The target is a universal stress protein from Halobacteria.

Target sequence: MERALIVVDDGDSEIALLREAGELAAGVDAELILLALLSTEDVESDLETLEAIADIEHTEYSEDTVRKSAARAADSLAEDVFDDLEVSHTSVVTVSDDDRSEAILETATEYDCDHVFISGRKRSPTGKVVFGDTTQDVLLNFDGRVTVELT

Starting nanobody, numbered sequentially along the chain: EVQLQASGGGLVQAGGSLRLSCAASGRSLSDADSAWFRQAPGKEREFVTAIMKTFNWTSYTDSVKGRFTISRDNAKNTVYLEMNSLKPEDTAVYYCATLERRRSRRGSGSKLETYWGQGTQVTVSS

In silico complex, binder last:
């Protein structure tokens, strides 16, 4: 593991996976790429709130404001989770309405990642292991190692 | 009906610290953007900071960057403002607000609504 990708969301279960990725990366001097995925709806919603604030302040905001702020939020989360670890990390923000797996695979290729950390669902009434669409697509199409946290 | 209760204001010496709280009832803050505004005597209300529901990312007015920190505790349904290195020019009535998209039953799309709490006085002496 030299460079690994992990998706950063604001969920509690993903904080645990982020901590594990940080511990593994620190142990082998790997770099982490923190991927923040935003939909166009997320950006539009944030801009509407900023515009309401701007109407009070008479200030303008842009999509670039939202992207930079999401990157700072991902960095801040990583600093909190990794506060006792020496981990090299870089935050990447992607705005897309495409499937999450497409964004994950494209980012992993762009940054030459050899490892991906993802959360997946493991439940079936029949006892078979069933992965969600995102997890399955990453497993089938990523040229490297994948760590899946099953819930 | 949304109710916002701001508290934690008071008198503090320059260089001191305060923590403001804004407790919400009637709705969950996890579904809303939250902000702090302030109004000094004889001035217009100004933006201080916001925390967005998207990734909890935050925005700060330049004069408070590095000194103030907004945070949200969804379990307590409360937004906080930690104010450090306070200066006399921070003296104001501080207001919390929430901004929420509400779907219209009769109209198309949704509408952004702003809900205001009562103010809490912060006074910083030199």
């Amino acid at each position: 593991m030299e460079r690994a990708l992990i998706v950063v969301d604001d969920g509690d279960s993903e904080i645990a996976l982020l901590r594990e990725a940080g511990e593994l990366a620190a142990g082998v001097d790997a770099e982490l790429i923190l991927l923040a995925l935003l939909s166009t709806e997320d950006v539009e919603s944030d801009l509407e709130t900023l515009e309401a604030i701007a109407d009070i302040e008479h200030t303008e905001y842009s999509e670039d404001t939202v992207r930079k702020s999401a990157a700072r939020a991902a960095d801040s989360l990583a600093e909190d989770v990794f506060d006792d670890l020496e981990v090299s990390h870089t935050s990447v923000v992607t705005v897309s309405d495409d499937d999450r797996s497409e964004a994950i695979l494209e980012t992993a290729t762009e940054y030459d990642c050899d490892h991906v950390f993802i959360s997946g669902r493991k439940r079936s009434p029949t006892g078979k292991v069933v992965f969600g669409d995102t997890t399955q697509d990453v497993l089938l199409n990523f040229d490297g190692r994948v760590t899946v946290e099953l819930t | 009906e949304v109710q916002l209760q701001a508290s934690g204001g008071g008198l503090v010496q320059a260089g001191g610290s305060l923590r403001l709280s804004c407790a919400a009832s009637g709705r969950s803050l996890s579904d809303a953007d939250s902000a702090w505004f302030r109004q000094a005597p004889g001035k217009e209300r100004e933006f201080v900071t916001a925390i967005m529901k998207t990734f909890n990312w935050t925005s700060y007015t330049d004069s408070v960057k590095g000194r103030f920190t907004i945070s949200r505790d969804n379990a307590k349904n409360t937004v906080y403002l930690e104010m450090n290195s306070l200066k006399p020019e921070d003296t104001a009535v501080y207001y919390c607000a929430t901004l929420e998209r509400r779907r219209s039953r009769r109209g198309s799309g949704s509408k952004l609504e702003t809900y205001w709490g009562q103010g809490t006085q912060v006074t910083v002496s030199s």

All structures here are computed, and every statement about binding is a prediction from a modeled interface rather than a measurement.

The first candidate, Thr58→Val/Arg101→Glu, is predicted to bind more weakly than the starting design. Arg101, in the binder's CDR3 loop, lies against target Ser45 and forms a salt bridge with target Glu48. Glutamate loses the bridge and brings negative charge to an acidic helix, a likely source of the decline. Val58 in CDR2 only grazes target Ser69, and the binder's framework loses contact with target Ile56 and Glu57. Neither edit is kept.

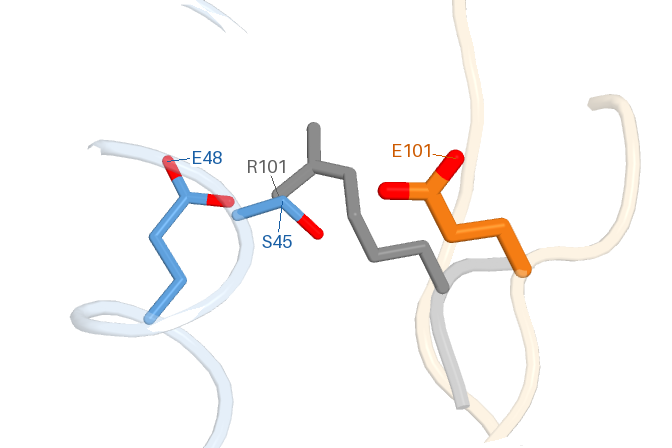
Arg101→Glu beside target Ser45 and Glu48, with the old side chain in gray, the new one in orange and target residues in blue. Each close-up shows one of several predicted models, with close polar atoms joined by dashes; the description keeps to bonds found in a majority of the models.

Thr54→Ser/Leu112→Phe ranks far lower than the starting design. Thr54 in CDR2 hydrogen-bonds to target Asp46, and Leu112 in CDR3 rests on target Glu48. Serine keeps the hydroxyl but lacks a methyl group, while phenylalanine needs more room than leucine. The edited binder cannot be placed reliably on the target, so there are no new contacts to show which change matters.

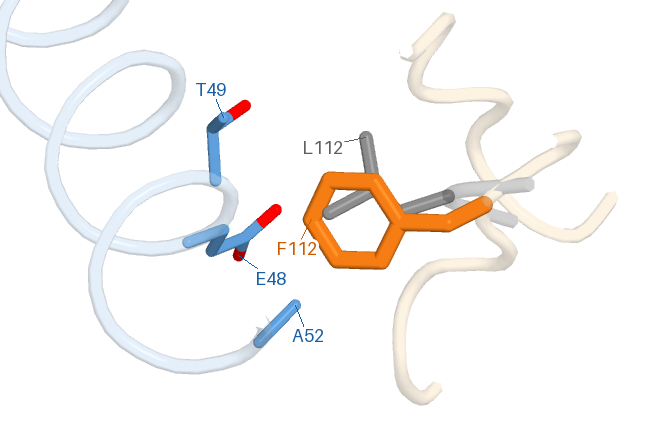
Leu112→Phe with target Glu48, Thr49 and Ala52.

Asp33→Asn/Ser110→Lys comes out ahead in the prediction. Asp33 in CDR1 hydrogen-bonds to target Thr49 but sits close to the like charge of target Asp46. Asparagine, nearly the same shape but neutral, keeps the first bond and adds one to Asp46. In CDR3, Ser110 has no lasting contact, whereas lysine forms a salt bridge with target Glu41, which binder Arg101 now reaches too. Both edits plausibly suit an acidic surface, though their shares cannot be separated. This becomes the best design so far.

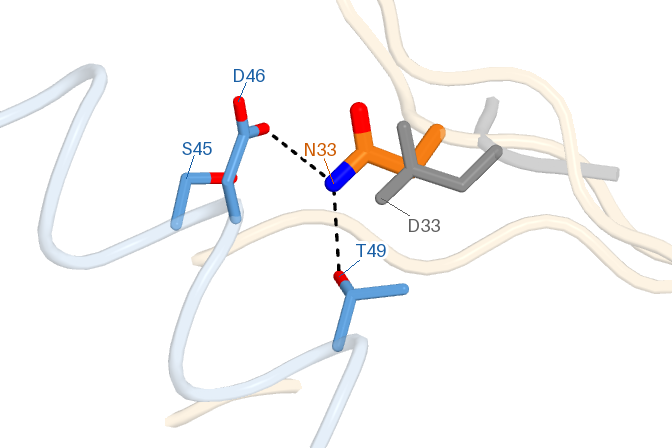
Asp33→Asn with target Ser45, Asp46 and Thr49.

With those edits in place, Met52→Phe/Phe55→Leu is predicted to bind more tightly still. Both positions are in CDR2. Phe52 covers the same target residues as methionine, Asp46, Thr49 and Leu50, but with a broad, rigid ring. At position 55, phenylalanine touches target Val8, Ala36 and Leu38, while the smaller leucine keeps Val8 and otherwise meets Asp9 and Ala74. Binder Thr54 and Trp57 lose some packing, so the gain may reflect a better fit rather than more contact. Both edits are carried forward into the new best design so far.

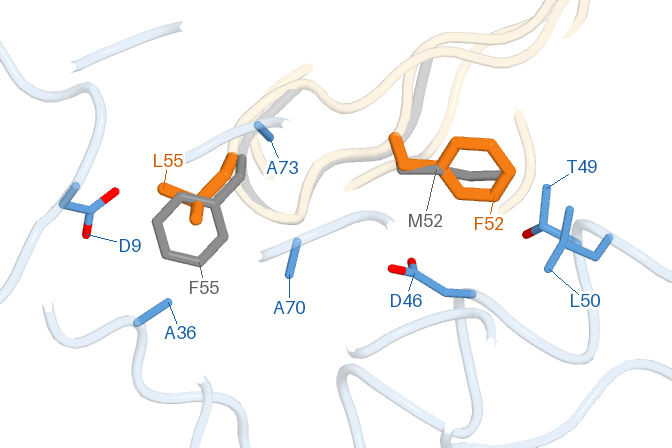
Met52→Phe/Phe55→Leu among target Asp9, Ala36, Asp46, Thr49, Leu50, Ala70 and Ala73.

Phe52→Leu/Leu55→Val falls far behind in the prediction, and no dependable arrangement of the complex emerges. Both side chains stay hydrophobic but shrink. Leucine may cover target Thr49 and Leu50 less fully than the ring, and valine may be too short to reach target Val8 and Ala74, although neither idea can be checked against contacts.

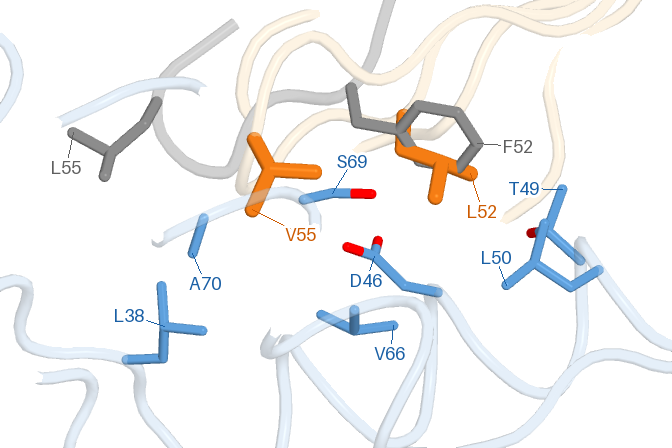
Phe52→Leu/Leu55→Val near target Leu38, Asp46, Thr49, Leu50, Val66, Ser69 and Ala70.

Asn56→Ser/Leu99→Phe ranks about level with the best design so far. In CDR2, serine preserves asparagine's hydrogen bond to target Asp10, suggesting that either small polar group can serve. In CDR3, Phe99 keeps leucine's contact with target Thr49 and extends to Ala52, while binder Leu55 slips off target Ala74. With no net gain, the edits are not kept.

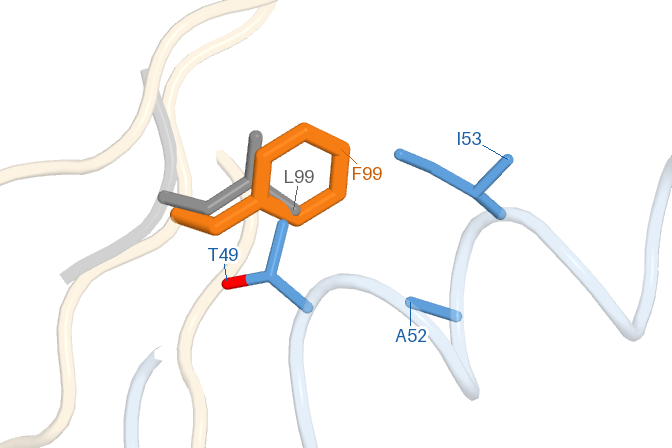
Leu99→Phe with target Thr49, Ala52 and Ile53.

Asn56→Ser/Arg101→Phe leaves predicted binding essentially unchanged. Ser56 again bonds to target Asp10. In the best design so far, Arg101 lies along target Glu41, Glu44, Ser45 and Glu48 and forms salt bridges with the glutamates. Phenylalanine covers the same residues with no charge at all. Exposed salt bridges compete with water and often contribute little, so covering this surface may matter as much as pairing its charges. Neither edit is adopted.

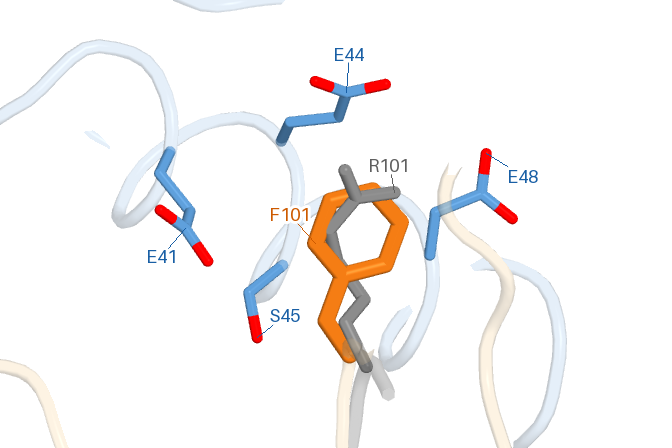
Arg101→Phe against target Glu41, Glu44, Ser45 and Glu48.

Arg101→Phe/Lys111→Arg also comes out about even in the prediction. The ring again occupies arginine's patch of the target helix. Lys111 in CDR3 only brushes target Glu48 and its replacement makes no lasting contact, so this position seems peripheral. A second tie with a different partner edit supports the idea that position 101 can do without its positive charge. The best design so far stands.

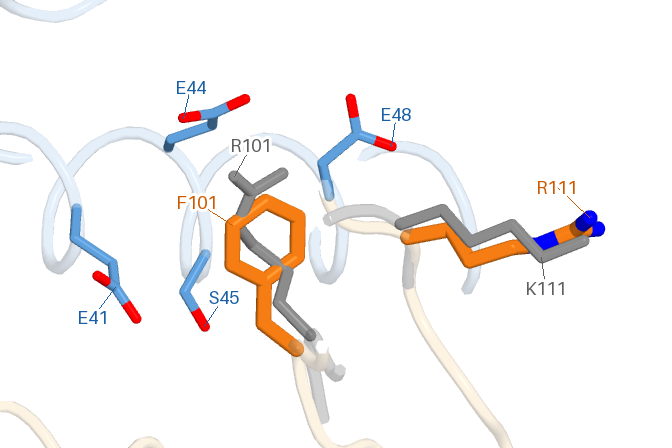
Arg101→Phe/Lys111→Arg with target Glu41, Glu44, Ser45 and Glu48.

Leu55→Phe/Leu99→Tyr is predicted to bind more weakly. Phe55 returns to target Ala36 and Leu38, keeping Val8 but giving up Asp9 and Ala74. Tyr99 touches target Thr49 and Ala52, just as Phe99 does in the candidate that ties. That resemblance points toward position 55 as the cause, though the tyrosine hydroxyl could carry a cost of its own.

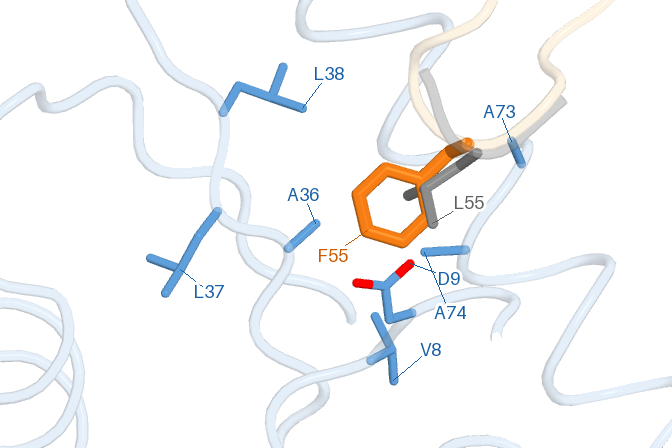
Leu55→Phe among target Val8, Asp9, Ala36, Leu37, Leu38, Ala73 and Ala74.

Phe52→Arg/Asn56→Tyr ranks much lower and yields no trustworthy model of the complex. Arginine puts a charge where the ring covers target Asp46, Thr49 and the nonpolar Leu50, and tyrosine puts a bulky ring where a small side chain bonds to target Asp10. Either could be disruptive, but the contacts offer no way to decide.

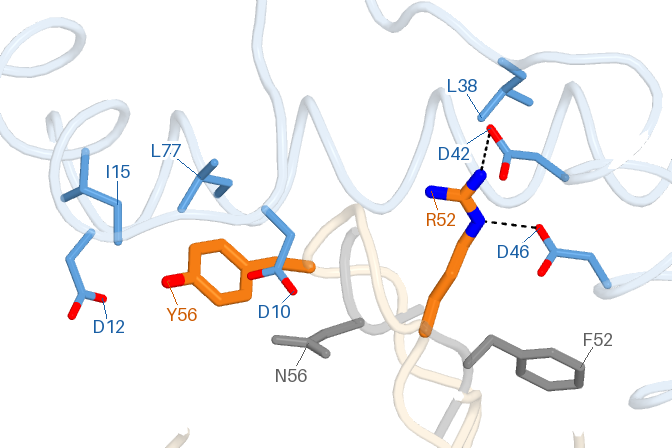
Phe52→Arg/Asn56→Tyr near target Asp10, Asp12, Ile15, Leu38, Asp42, Asp46 and Leu77.

Phe52→Met/Leu55→Ile comes out behind in the prediction. Methionine touches the same target residues as the ring it replaces. Isoleucine, which branches closer to the backbone than leucine, keeps target Val8 and Ala74 but trades Asp9 for Ala70. Binder Leu112 also loses its backbone hydrogen bond to target Glu48, but so it does in candidates that tie. The contacts explain little, and the difference may lie in how closely the CDR2 side chains fit.

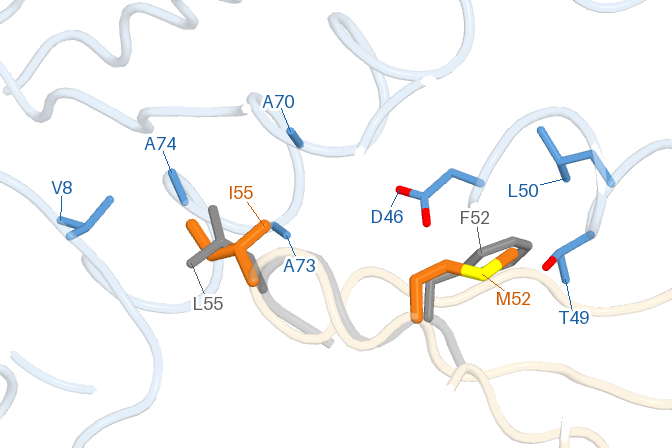
Phe52→Met/Leu55→Ile with target Val8, Asp46, Thr49, Leu50, Ala70, Ala73 and Ala74.

Asn33→Tyr/Asn56→Arg is predicted to bind far more weakly. Locally, both edits look attractive. Tyr33 hydrogen-bonds to target Asp46 and to the backbone of Ser45 and Asp46, though it loses asparagine's bond to Thr49, and Arg56 turns the hydrogen bond with target Asp10 into a salt bridge. In CDR3, however, Leu99 leaves target Thr49, and Arg101 loses its bridge to target Glu41 and its packing on Glu44. One reading is that the added bulk unseats that loop.

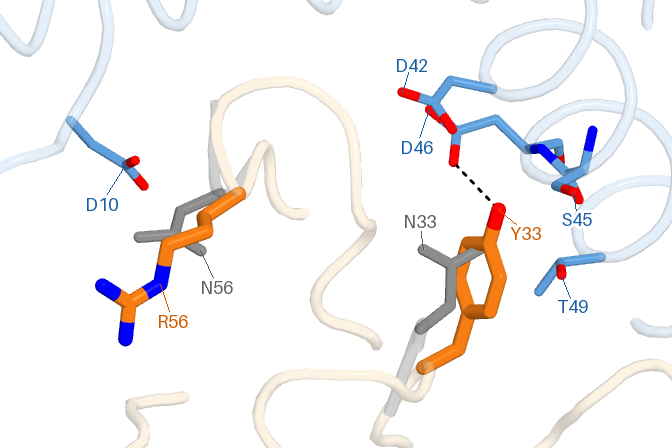
Asn33→Tyr/Asn56→Arg with target Asp10, Asp42, Ser45, Asp46 and Thr49.

Asn33→Tyr/Arg101→Leu likewise ranks far lower. Tyr33 repeats its contacts, and binder Leu99 again comes away from target Thr49. Leu101 reaches only target Ser45 and Glu48, less of the helix than arginine or phenylalanine covers, and binder Lys110 loses its bridge to target Glu41. Tyrosine is common to both large drops, which suggests crowding at position 33, although it is never tested alone.

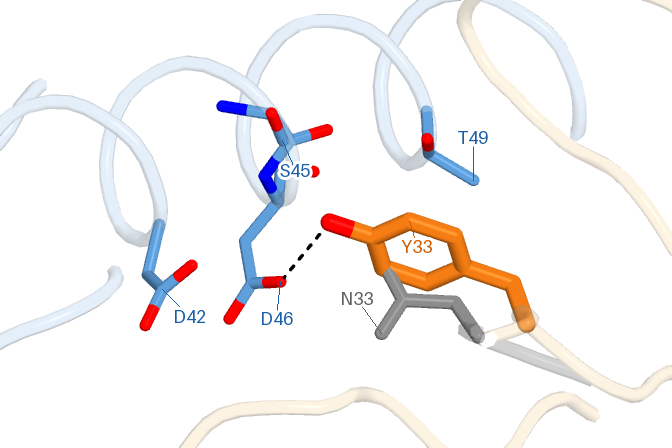
Asn33→Tyr with target Asp42, Ser45, Asp46 and Thr49.

For Asn33→Arg/Lys111→Asp, the model predicts much weaker binding. Arg33 forms a salt bridge with target Asp46 and a hydrogen bond with Ser45, but gives up the bond to Thr49. Binder Arg101 loosens from target Glu41 and Glu44, and binder Leu55 leaves target Asp9. As with tyrosine, size may outweigh a favorable local pairing. Asp111 makes no lasting contact, yet its negative charge near the acidic helix could also contribute.

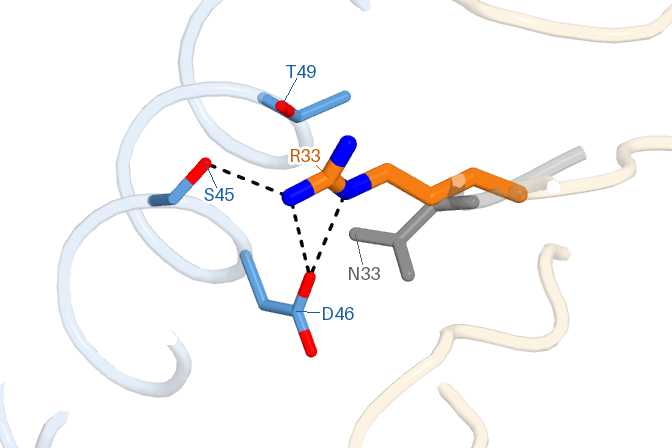
Asn33→Arg with target Ser45, Asp46 and Thr49.

Thr54→Val/Leu99→Asp comes out far behind in the prediction. Valine matches threonine's shape and lies against target Leu38, Asp42 and Asp46, but has no hydroxyl to bond with Asp46. Asp99 replaces leucine's packing on target Thr49 with only glancing contact and adds negative charge, while binder Arg101 pulls away from target Glu44 and Ser45. Both edits remove a plausible source of binding, so the loss cannot be assigned to one.

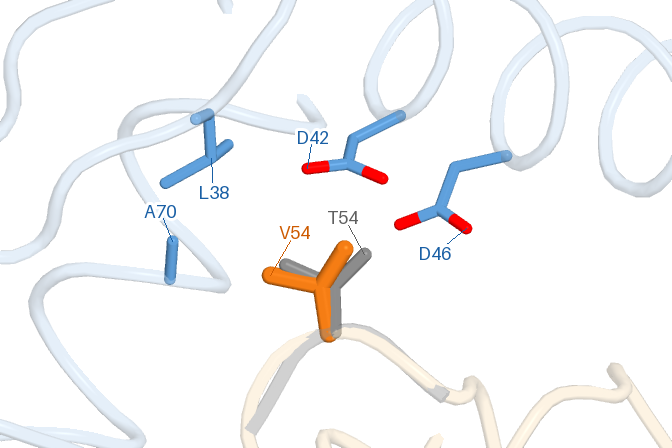
Thr54→Val with target Leu38, Asp42, Asp46 and Ala70.

The best design overall carries Asp33→Asn/Met52→Phe/Phe55→Leu/Ser110→Lys. It is predicted to bind far more tightly than the starting design, and its interface is modeled with confidence.

Final sequence: EVQLQASGGGLVQAGGSLRLSCAASGRSLSDANSAWFRQAPGKEREFVTAIFKTLNWTSYTDSVKGRFTISRDNAKNTVYLEMNSLKPEDTAVYYCATLERRRSRRGSGKKLETYWGQGTQVTVSS

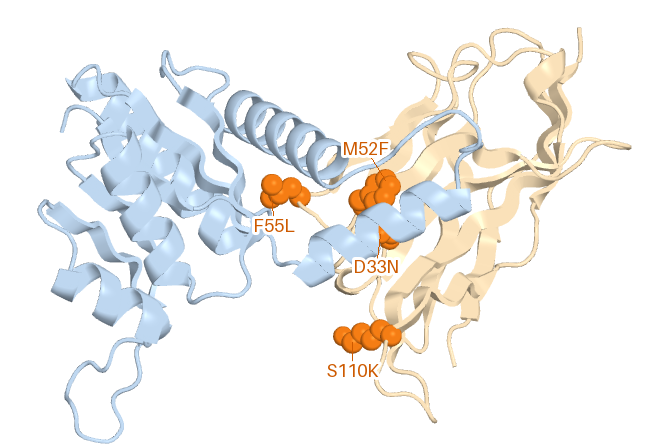
The whole final complex, with the target in pale blue, the binder in pale orange and side chains that differ from the start as orange spheres.

The predictions favor a binder that meets target Asp46 with neutral hydrogen-bond donors, supplied here by Asn33, Thr54 and Trp57. Position 33 appears to need a compact side chain that also bonds to target Thr49. Next to these, the favored nonpolar pairing is Phe52 over target Thr49 and Leu50 with Leu55 against target Val8 and Ala74. A small polar residue at position 56, asparagine or serine, serves target Asp10, and framework Phe37 and Phe47 rest on target Ile53.

In CDR3, the predictions favor leucine or phenylalanine at position 99 against target Thr49, and a large side chain, arginine or phenylalanine, at position 101 along the helix from target Glu41 to Glu48. Lys110 pairs with target Glu41, and Leu112 sits on target Glu48. The changes to avoid are negative charges facing this acidic helix, bulky residues at positions 33 and 56, smaller side chains at 52 and 55, and replacement of Thr54, with the caution that each is seen only alongside another edit. On this target, a new salt bridge or hydrogen bond seems worthwhile only when the rest of the interface stays seated.